Mutating a minibinder against a putative Aquitalea tail fiber assembly protein

The target was a putative tail fiber assembly protein from Aquitalea.

Target sequence: MSYCYSNDGQSMRAVDLDYQAQDGEVVFDHYATDDELNAAFLGRIGQRLINLRTSHLGEINAHAAKLLATLSANYPEGEVQSWSQQTKEADALAANPDAPTPLLSAIATARGLSVGNLAMRVHAKANAYARASGQIIGQRQAMEDALLAIDLSAQDAVAQMEAVQWPTA

Starting binder: SSNKSFTEQWKLMTKIIEAIITALAQGASEAQIEELVKDILDKNGSDYEEALEIVQEIYEDTDLINAFKMLAF

The predicted pose of the binder on its target:
């Protein structure tokens, strides 16, 4: 049984002992080592580092998506969709007491609050939410910037990628 | 109360929220945050019962609070 490597050494399949390698293929009679693949495929080290960075970016983005989803997890989706309008009405009311507040007025009536009290609660929560989400987004973007700034020809490029981590909860 | 009173309460609430977020990032406990908020309210001559209710509503959002604490590190 022989092993045919392709795609810059990133793909492998078993082949018959008499298989003739085609363009872009290299055949070994054993599972090739990293050194053998790097020698057979001159772009392999660079491509593997690019792929590794892409994987780290994917993990960073998936974690950010989880954190952002957590901020709204206890609210119905339709209510979350209304937050921008609630915030807009509250801000307008703070600037002008005659500003129309159709959404806040309906909510305030149902909750037994004045519109002013509700607008204050919306303001406080909208600011807290904006800062928490901004910290998550900012941290994700800073980590992306750090990963993309790594010189992939550096001897310690992998170690530099591994050092870019979300803070521990 | 007048429109100026609401606007002044609005500005004070903004200040309180900024202080809470900063304190959470520094690892403050719930008791330390409550004391911080009361101190701000006393210095501004404000009735703190309504403001504390609003702050409590934010603090009851466990996921929001946990996000602040996690990102502080």
């Amino acid at each position: 049984m022989s092993y045919c490597y392709s795609n810059d050494g990133q793909s492998m399949r078993a082949v018959d002992l008499d298989y003739q390698a085609q363009d872009g293929e290299v055949v070994f009679d054993h599972y090739a080592t990293d050194d053998e693949l790097n020698a057979a495929f001159l772009g392999r080290i660079g491509q593997r580092l690019i792929n590794l960075r892409t994987s780290h970016l994917g993990e960073i983005n998936a974690h950010a998506a989880k954190l952002l989803a957590t901020l709204s997890a206890n609210y119905p989706e339709g209510e979350v969709q209304s937050w921008s309008q609630q915030t807009k009405e509250a801000d307008a009311l703070a600037a002008n007491p005659d500003a129309p507040t159709p959404l806040l007025s309906a909510i305030a009536t149902a909750r037994g609050l004045s519109v002013g009290n509700l607008a204050m609660r919306v303001h406080a929560k909208a600011n807290a939410y904006a800062r928490a989400s901004g910290q998550i987004i900012g941290q994700r973007q800073a980590m992306e910037d750090a990963l993309l700034a790594i010189d992939l020809s550096a001897q310690d490029a992998v170690a530099q990628m591994e050092a870019v981590q979300w803070p521990t909860a | 109360s007048s429109n100026k009173s609401f606007t002044e309460q609005w500005k004070l609430m903004t200040k309180i929220i900024e202080a809470i977020i900063t304190a959470l990032a520094q690892g403050a406990s719930e008791a330390q945050i409550e004391e911080l908020v009361k101190d701000i309210l006393d210095k501004n001559g404000s009735d703190y019962e309504e403001a504390l209710e609003i702050v409590q509503e934010i603090y009851e959002d466990t996921d929001l609070i946990n996000a602040f604490k996690m990102l502080a590190f």

All structures and mutational effects here were computed by prediction, and none was measured.

The first mutant changed binder methionine 13 to alanine and phenylalanine 73 to leucine, and was predicted to weaken binding relative to the start. Met13, in the first helix, had rested against target Met120, His123 and Ala124, while Phe73 only grazed the target. Alanine probably left a gap, but the mutant had no reliable pose to inspect.

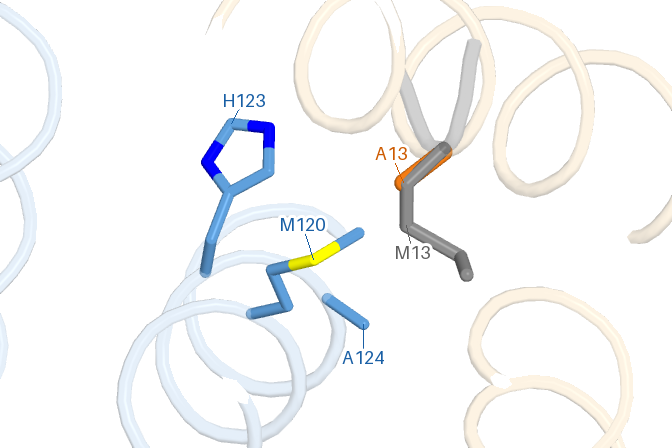
Methionine 13 to alanine beside target Met120, His123 and Ala124, with the old side chain gray, the new one orange and the target's residues blue. Each close-up shows one of several predicted models, with close polar atoms joined by dashes; the text goes by what most predictions agree on, which may be fewer bonds.

Phenylalanine 6 to methionine with glutamate 57 to glutamine also lowered predicted affinity. Binder Phe6 had covered target Leu93, Ala94, Gly116 and Met120, and Glu57, in the third helix, had formed salt bridges with target Arg111 and Arg121. The new pose was uncertain, so losing either the flat ring or the negative charge could have been responsible.

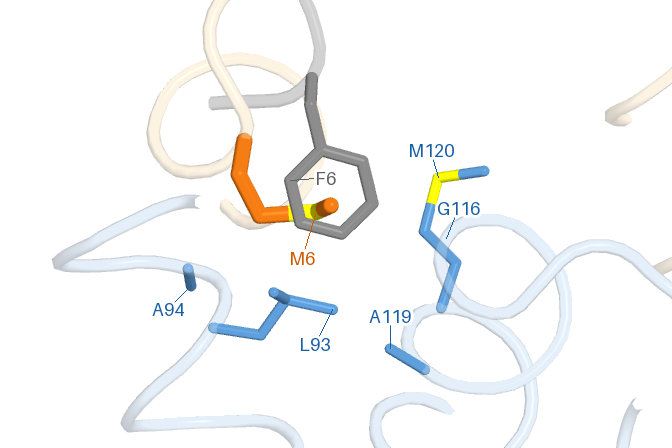
Phenylalanine 6 to methionine near target Leu93, Ala94, Gly116 and Met120.

Next came isoleucine 17 to lysine and leucine 71 to isoleucine, a predicted loss. Binder Ile17 had sat on target Ala124, an awkward place for a charge, and binder Leu71 had leaned from a terminal loop onto target Gln135 and Ile136. No dependable pose emerged to show which mattered.

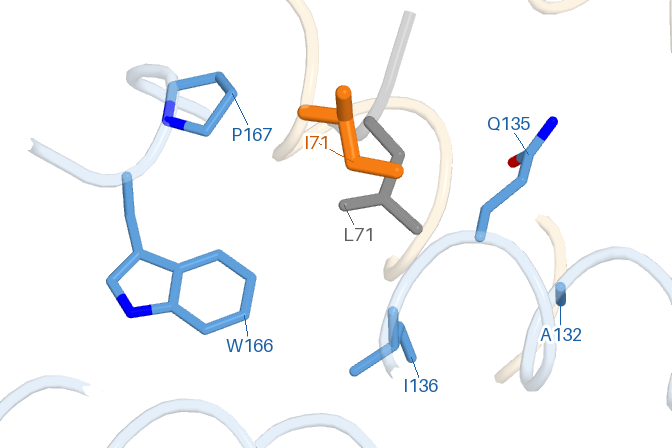
Leucine 71 to isoleucine, overlaid on the earlier design's pose, near target Gln135 and Ile136.

Glutamine 9 to serine plus tryptophan 10 to phenylalanine was computed to be unfavorable. Binder Gln9 had hardly reached the target, whereas Trp10 had lain against target Ala90, Asp91, Ala94, Ala119, Met120 and His123, hydrogen bonding to the histidine. Phenylalanine is smaller and has no polar group, a plausible cost, though the mutant could not be placed confidently.

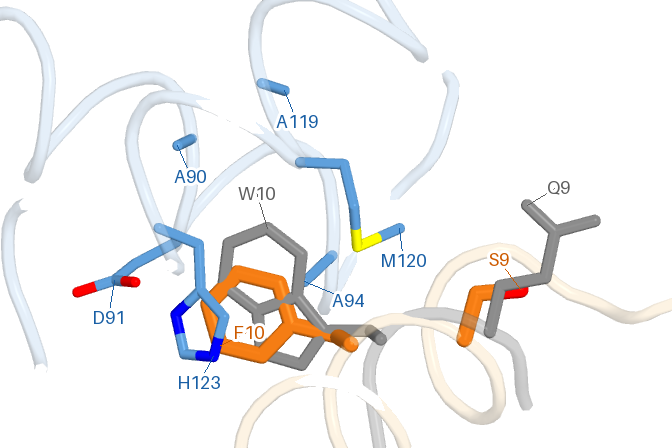
Tryptophan 10 to phenylalanine and glutamine 9 to serine near target Asp91, Met120 and His123.

Combining phenylalanine 6 to threonine, isoleucine 17 to lysine and glutamate 57 to tyrosine was predicted to be harmful. This shrank the side chain over target Leu93, put a charge by target Ala124 and removed the partner of target Arg111 and Arg121. Any of these might explain it, and the pose was unresolved.

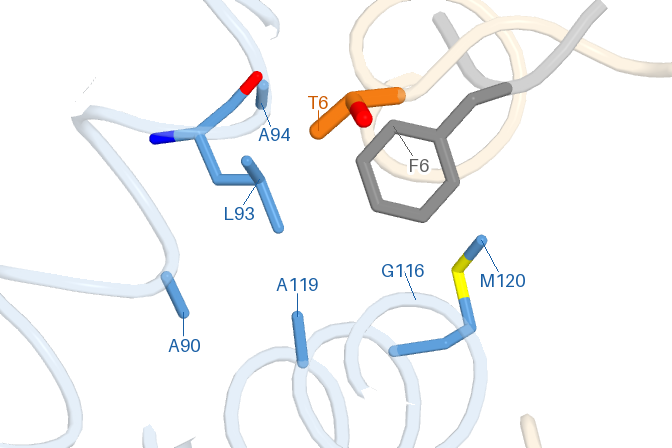
Phenylalanine 6 to threonine, overlaid on the earlier design's pose, near target Leu93, Ala94 and Met120.

Predicted affinity was also lower with isoleucine 21 to tyrosine and isoleucine 54 to methionine. Binder Ile21 had contacted target Arg131, and Ile54 had nestled against target Met120 and Arg121. The longer replacements may have fitted less neatly, although there was no trustworthy pose to check.

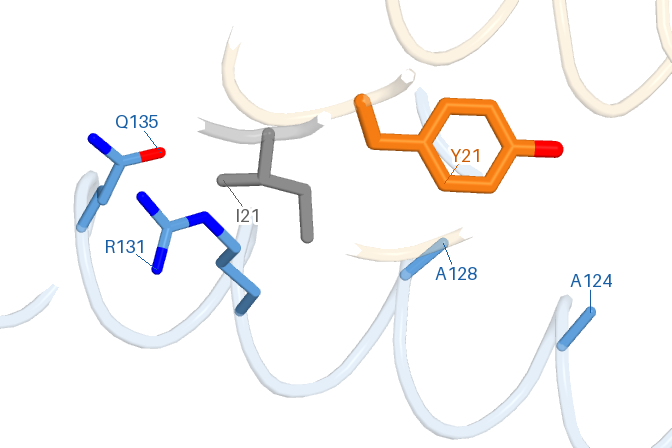
Isoleucine 21 to tyrosine near target Ala128, Arg131 and Gln135.

Isoleucine 17 to leucine with aspartate 61 to leucine gave a predicted loss and an uncertain pose. The first mutation altered the branching over target Ala124. The second removed the charge with which binder Asp61, in a loop, had paired with target Lys125, perhaps the greater disruption.

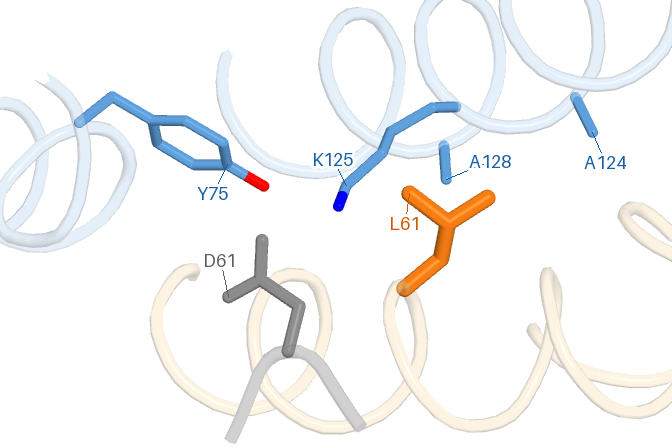
Aspartate 61 to leucine, overlaid on the earlier design's pose, near target Tyr75 and Lys125.

Phenylalanine 6 to leucine and glutamate 18 to glutamine were together predicted to weaken binding. Leucine offers less surface to the patch around target Leu93, and glutamine cannot keep the salt bridge that binder Glu18 had made with target Arg131. Neither explanation could be checked against a credible pose, and the starting binder remained the best design so far.

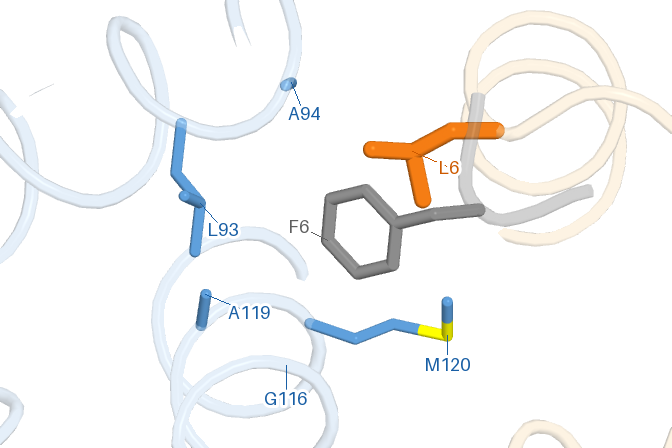
Phenylalanine 6 to leucine near target Leu93, Ala94, Gly116 and Met120.

Alanine 67 to threonine with phenylalanine 73 to aspartate produced a large predicted gain. In the fourth helix, binder Ala67 had only brushed target Leu71, and Thr67 now packed against it. Binder Asp73 skimmed the target's terminal loop, much as Phe73 had. Binder Ile17 gained contact with target His123, and Ile21 with target Asn127 and Ala128. However, binder Trp10 lost its hydrogen bond, Glu18 its salt bridge and Met13 its contact with target Ala124. Threonine may have filled spare room while aspartate replaced a largely unused greasy ring, but neither was tested alone. Both were carried forward.

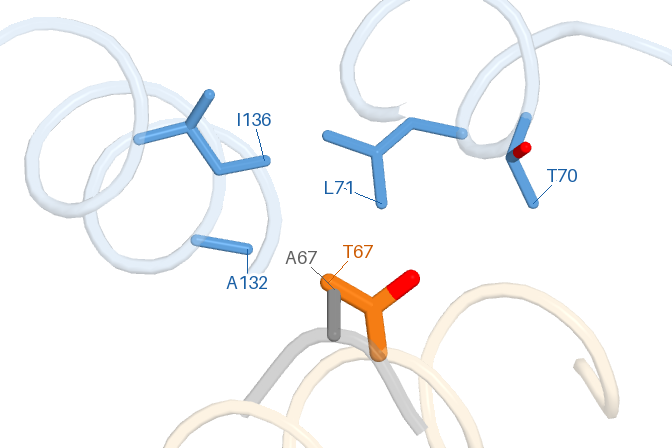
Alanine 67 to threonine among target Thr70, Leu71, Ala132 and Ile136.

Against this new best design, phenylalanine 6 to methionine, glutamate 57 to asparagine and aspartate 63 to serine were computed to be strongly unfavorable. Besides the ring at position 6 and the charge facing target Arg111 and Arg121, the mutant gave up binder Asp63, which had touched target Thr70 and hydrogen bonded to Asn74. No convincing pose remained.

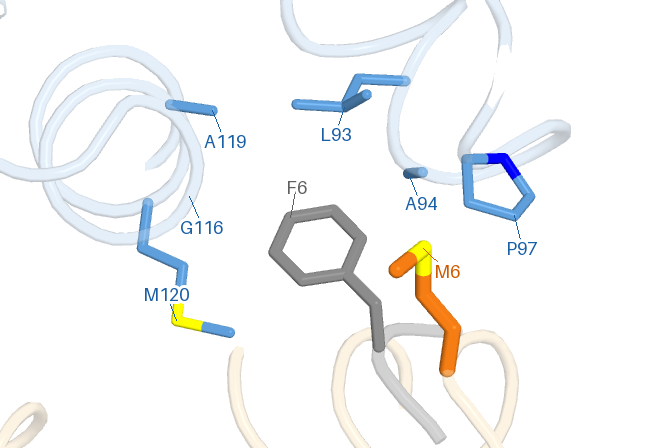
Phenylalanine 6 to methionine near target Leu93, Ala94, Pro97 and Met120.

Aspartate 63 to isoleucine with leucine 71 to isoleucine lowered predicted affinity. Binder Ile63 contacted target Thr70 and Leu71 but could not hydrogen bond to Asn74, while binder Ile71 kept target Gln135 and added Ile136. The binder's first helix traded contacts, with Phe6 losing target Leu93 and Met13 gaining target His123 and Ala124, among other shifts. These mixed changes did not clearly explain the result.

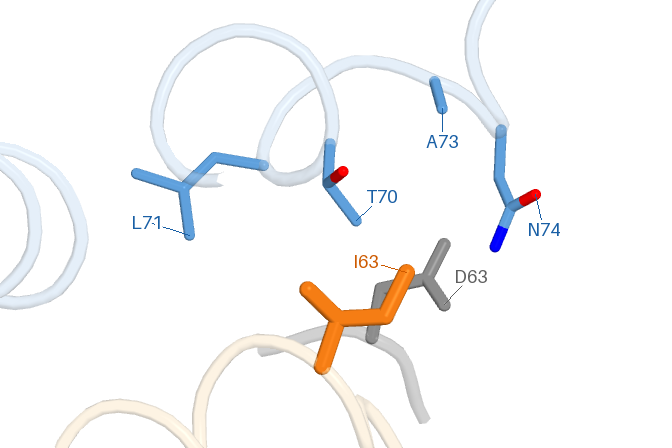
Aspartate 63 to isoleucine near target Thr70, Leu71 and Asn74.

Isoleucine 17 to tryptophan plus glutamate 50 to asparagine was predicted to weaken binding sharply. Binder Ile17 had been tucked against target His123, Ala124 and Asn127, whereas Glu50 had made only marginal contact with target Asn117 and Met120. Crowding by tryptophan seemed the likelier cause, though the pose was too uncertain to confirm it.

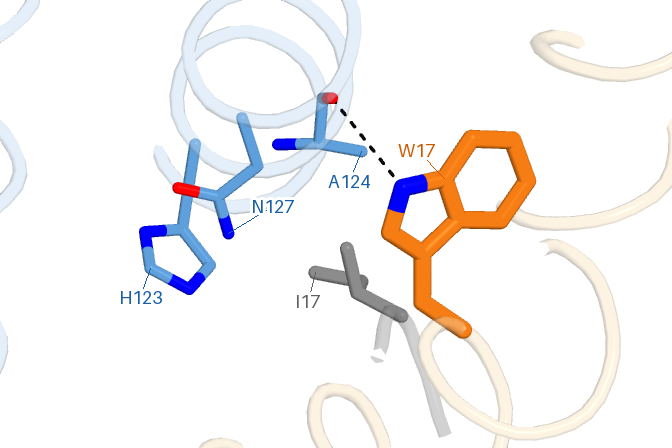
Isoleucine 17 to tryptophan beside target His123, Ala124 and Asn127.

A large predicted loss also followed threonine 14 to valine, phenylalanine 68 to leucine and aspartate 73 to glutamate. Valine lacks the hydroxyl through which binder Thr14 had bonded to target His123. Leucine would probably cover less of target Ala128, Arg131 and Ala132 than Phe68 had. Binder Asp73 had been peripheral, so the other two were more suspect, but no reliable pose was found.

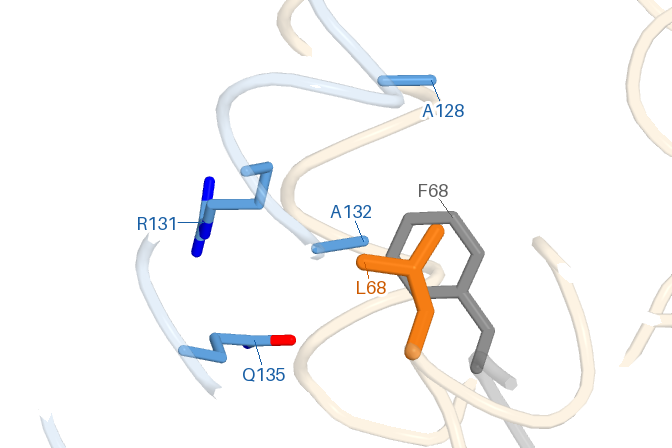
Phenylalanine 68 to leucine near target Ala128, Arg131, Ala132 and Gln135.

Tryptophan 10 to tyrosine with aspartate 63 to proline was predicted to strengthen binding. Binder Tyr10 kept the tryptophan's packing except at target Ala119, and added hydrogen bonds to target His123 and to both the side chain and backbone of Asp91. A ring with a hydroxyl appeared to suit this partly polar site, consistent with the earlier phenylalanine mutant's predicted loss.

Binder Pro63 stayed on target Thr70 without the bond to Asn74, so that bond was apparently dispensable. Proline may have steadied the start of the fourth helix. Binder Glu18 regained its salt bridge and Thr67 reached target Ala132, while Ile17 and Ile21 each lost some contact. Both mutations were kept, their separate contributions unknown.

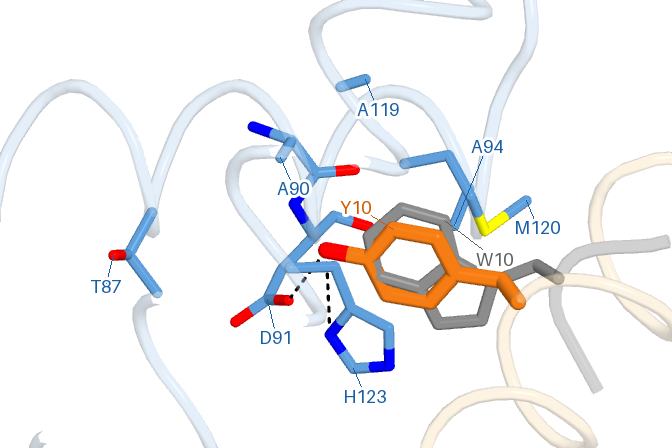
Tryptophan 10 to tyrosine among target Ala90, Asp91, Ala94, Met120 and His123.

Glutamate 18 to alanine with isoleucine 54 to leucine was predicted to be harmful compared with the best design so far. Binder Leu54 still met target Met120 and Arg121, but Ala18 scarcely reached target Arg131. The missing salt bridge was the visible difference, although a subtler misfit of leucine was possible.

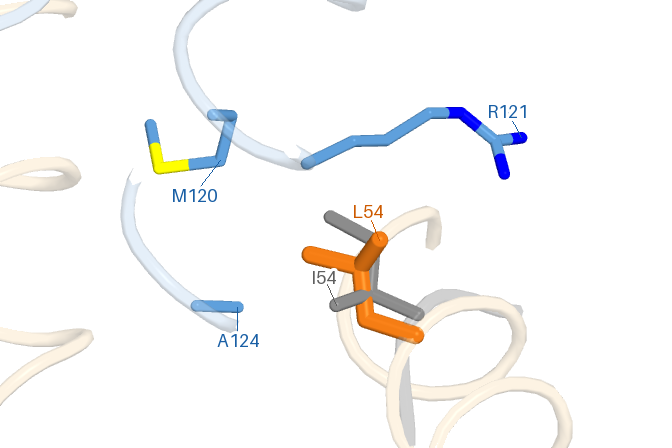
Isoleucine 54 to leucine beside target Met120, Arg121 and Ala124.

Phenylalanine 6 to leucine with methionine 13 to leucine was computed to be unfavorable. Binder Leu6 no longer reached target Gly116, and Leu13 kept target Met120 but lost His123 and Ala124. Binder Tyr10 also lost its side-chain hydrogen bonds, despite picking up target Ala119, and Gln9 moved onto target Met120. This suggested that the original neighbors helped position the tyrosine.

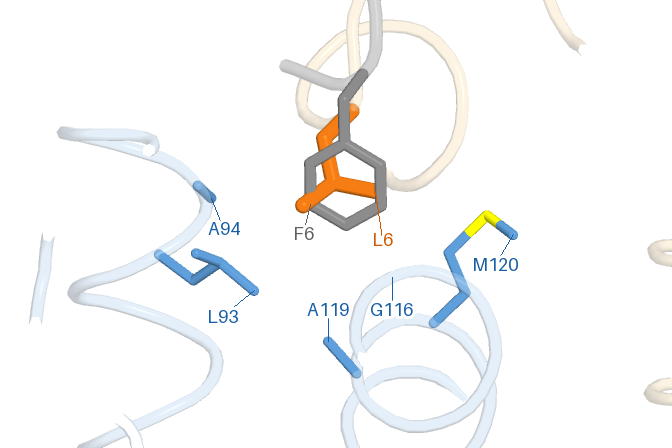
Phenylalanine 6 to leucine beside target Leu93, Ala94, Gly116 and Met120.

Threonine 7 to proline, tyrosine 59 to leucine and threonine 62 to glutamate raised predicted affinity, and all were retained. Binder Thr7 had hydrogen bonded to the backbone of target Ala94, which Pro7 merely grazed. Binder positions 59 and 62 had no consistent target contact before or after. These contacts did not explain the gain, which may have come from the binder's own conformation.

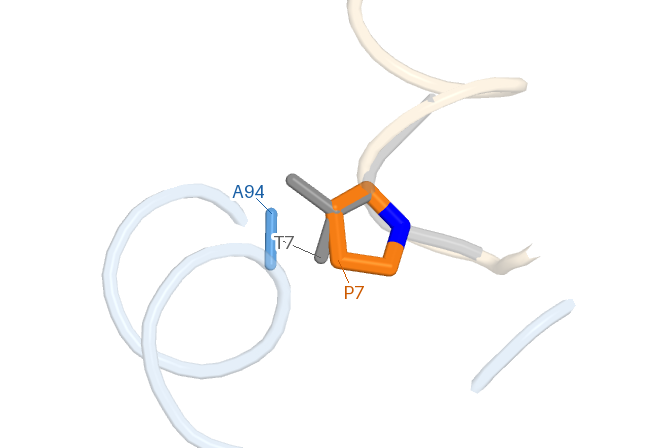
Threonine 7 to proline next to target Ala94.

That mutant was the best overall, with a confidently modelled interface and much higher predicted affinity than the start. It carried Pro7, Tyr10, Leu59, Glu62, Pro63, Thr67 and Asp73.

Final binder: SSNKSFPEQYKLMTKIIEAIITALAQGASEAQIEELVKDILDKNGSDYEEALEIVQEILEDEPLINTFKMLAD

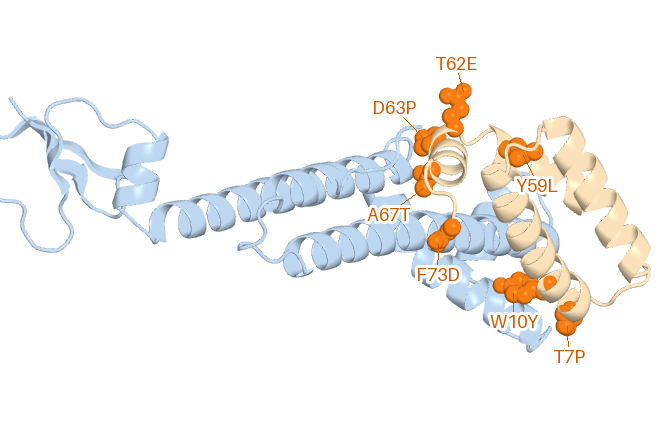
The whole final complex, with the target pale blue, the binder pale orange and side chains that differ from the start as orange spheres.

For this target, the predictions favor a binder that covers the helical face around target Met120, His123, Ala124 and Ala128 with well-fitted nonpolar side chains. On the binder's first helix, that means phenylalanine at 6, methionine at 13 and compact isoleucines at 17 and 21, with tyrosine at 10 bonding to target Asp91 and His123, and threonine at 14 also bonding to His123. Binder Ile54 and Ile58 extend the packing, and Leu64, Thr67, Phe68 and Leu71 carry it toward target Ala132 and Ile136.

The predictions also favor acidic residues facing the target's arginines. Binder Glu53 and Glu57 paired with target Arg121, and Glu57 with Arg111 too. Binder Glu18 and Asp61 look worth keeping, although their salt bridges were absent from the final model, where Asp61 bonded to target Tyr129. Prolines at binder positions 7 and 63 and aspartate at 73 were compatible with predicted gains.

The predictions argue against shrinking the side chains at binder positions 6, 13 or 68, placing charge or bulk at 17, removing the polar group at 10 or 14, and neutralizing 18, 57 or 61. Since every mutant combined mutations, each of these preferences remains an inference.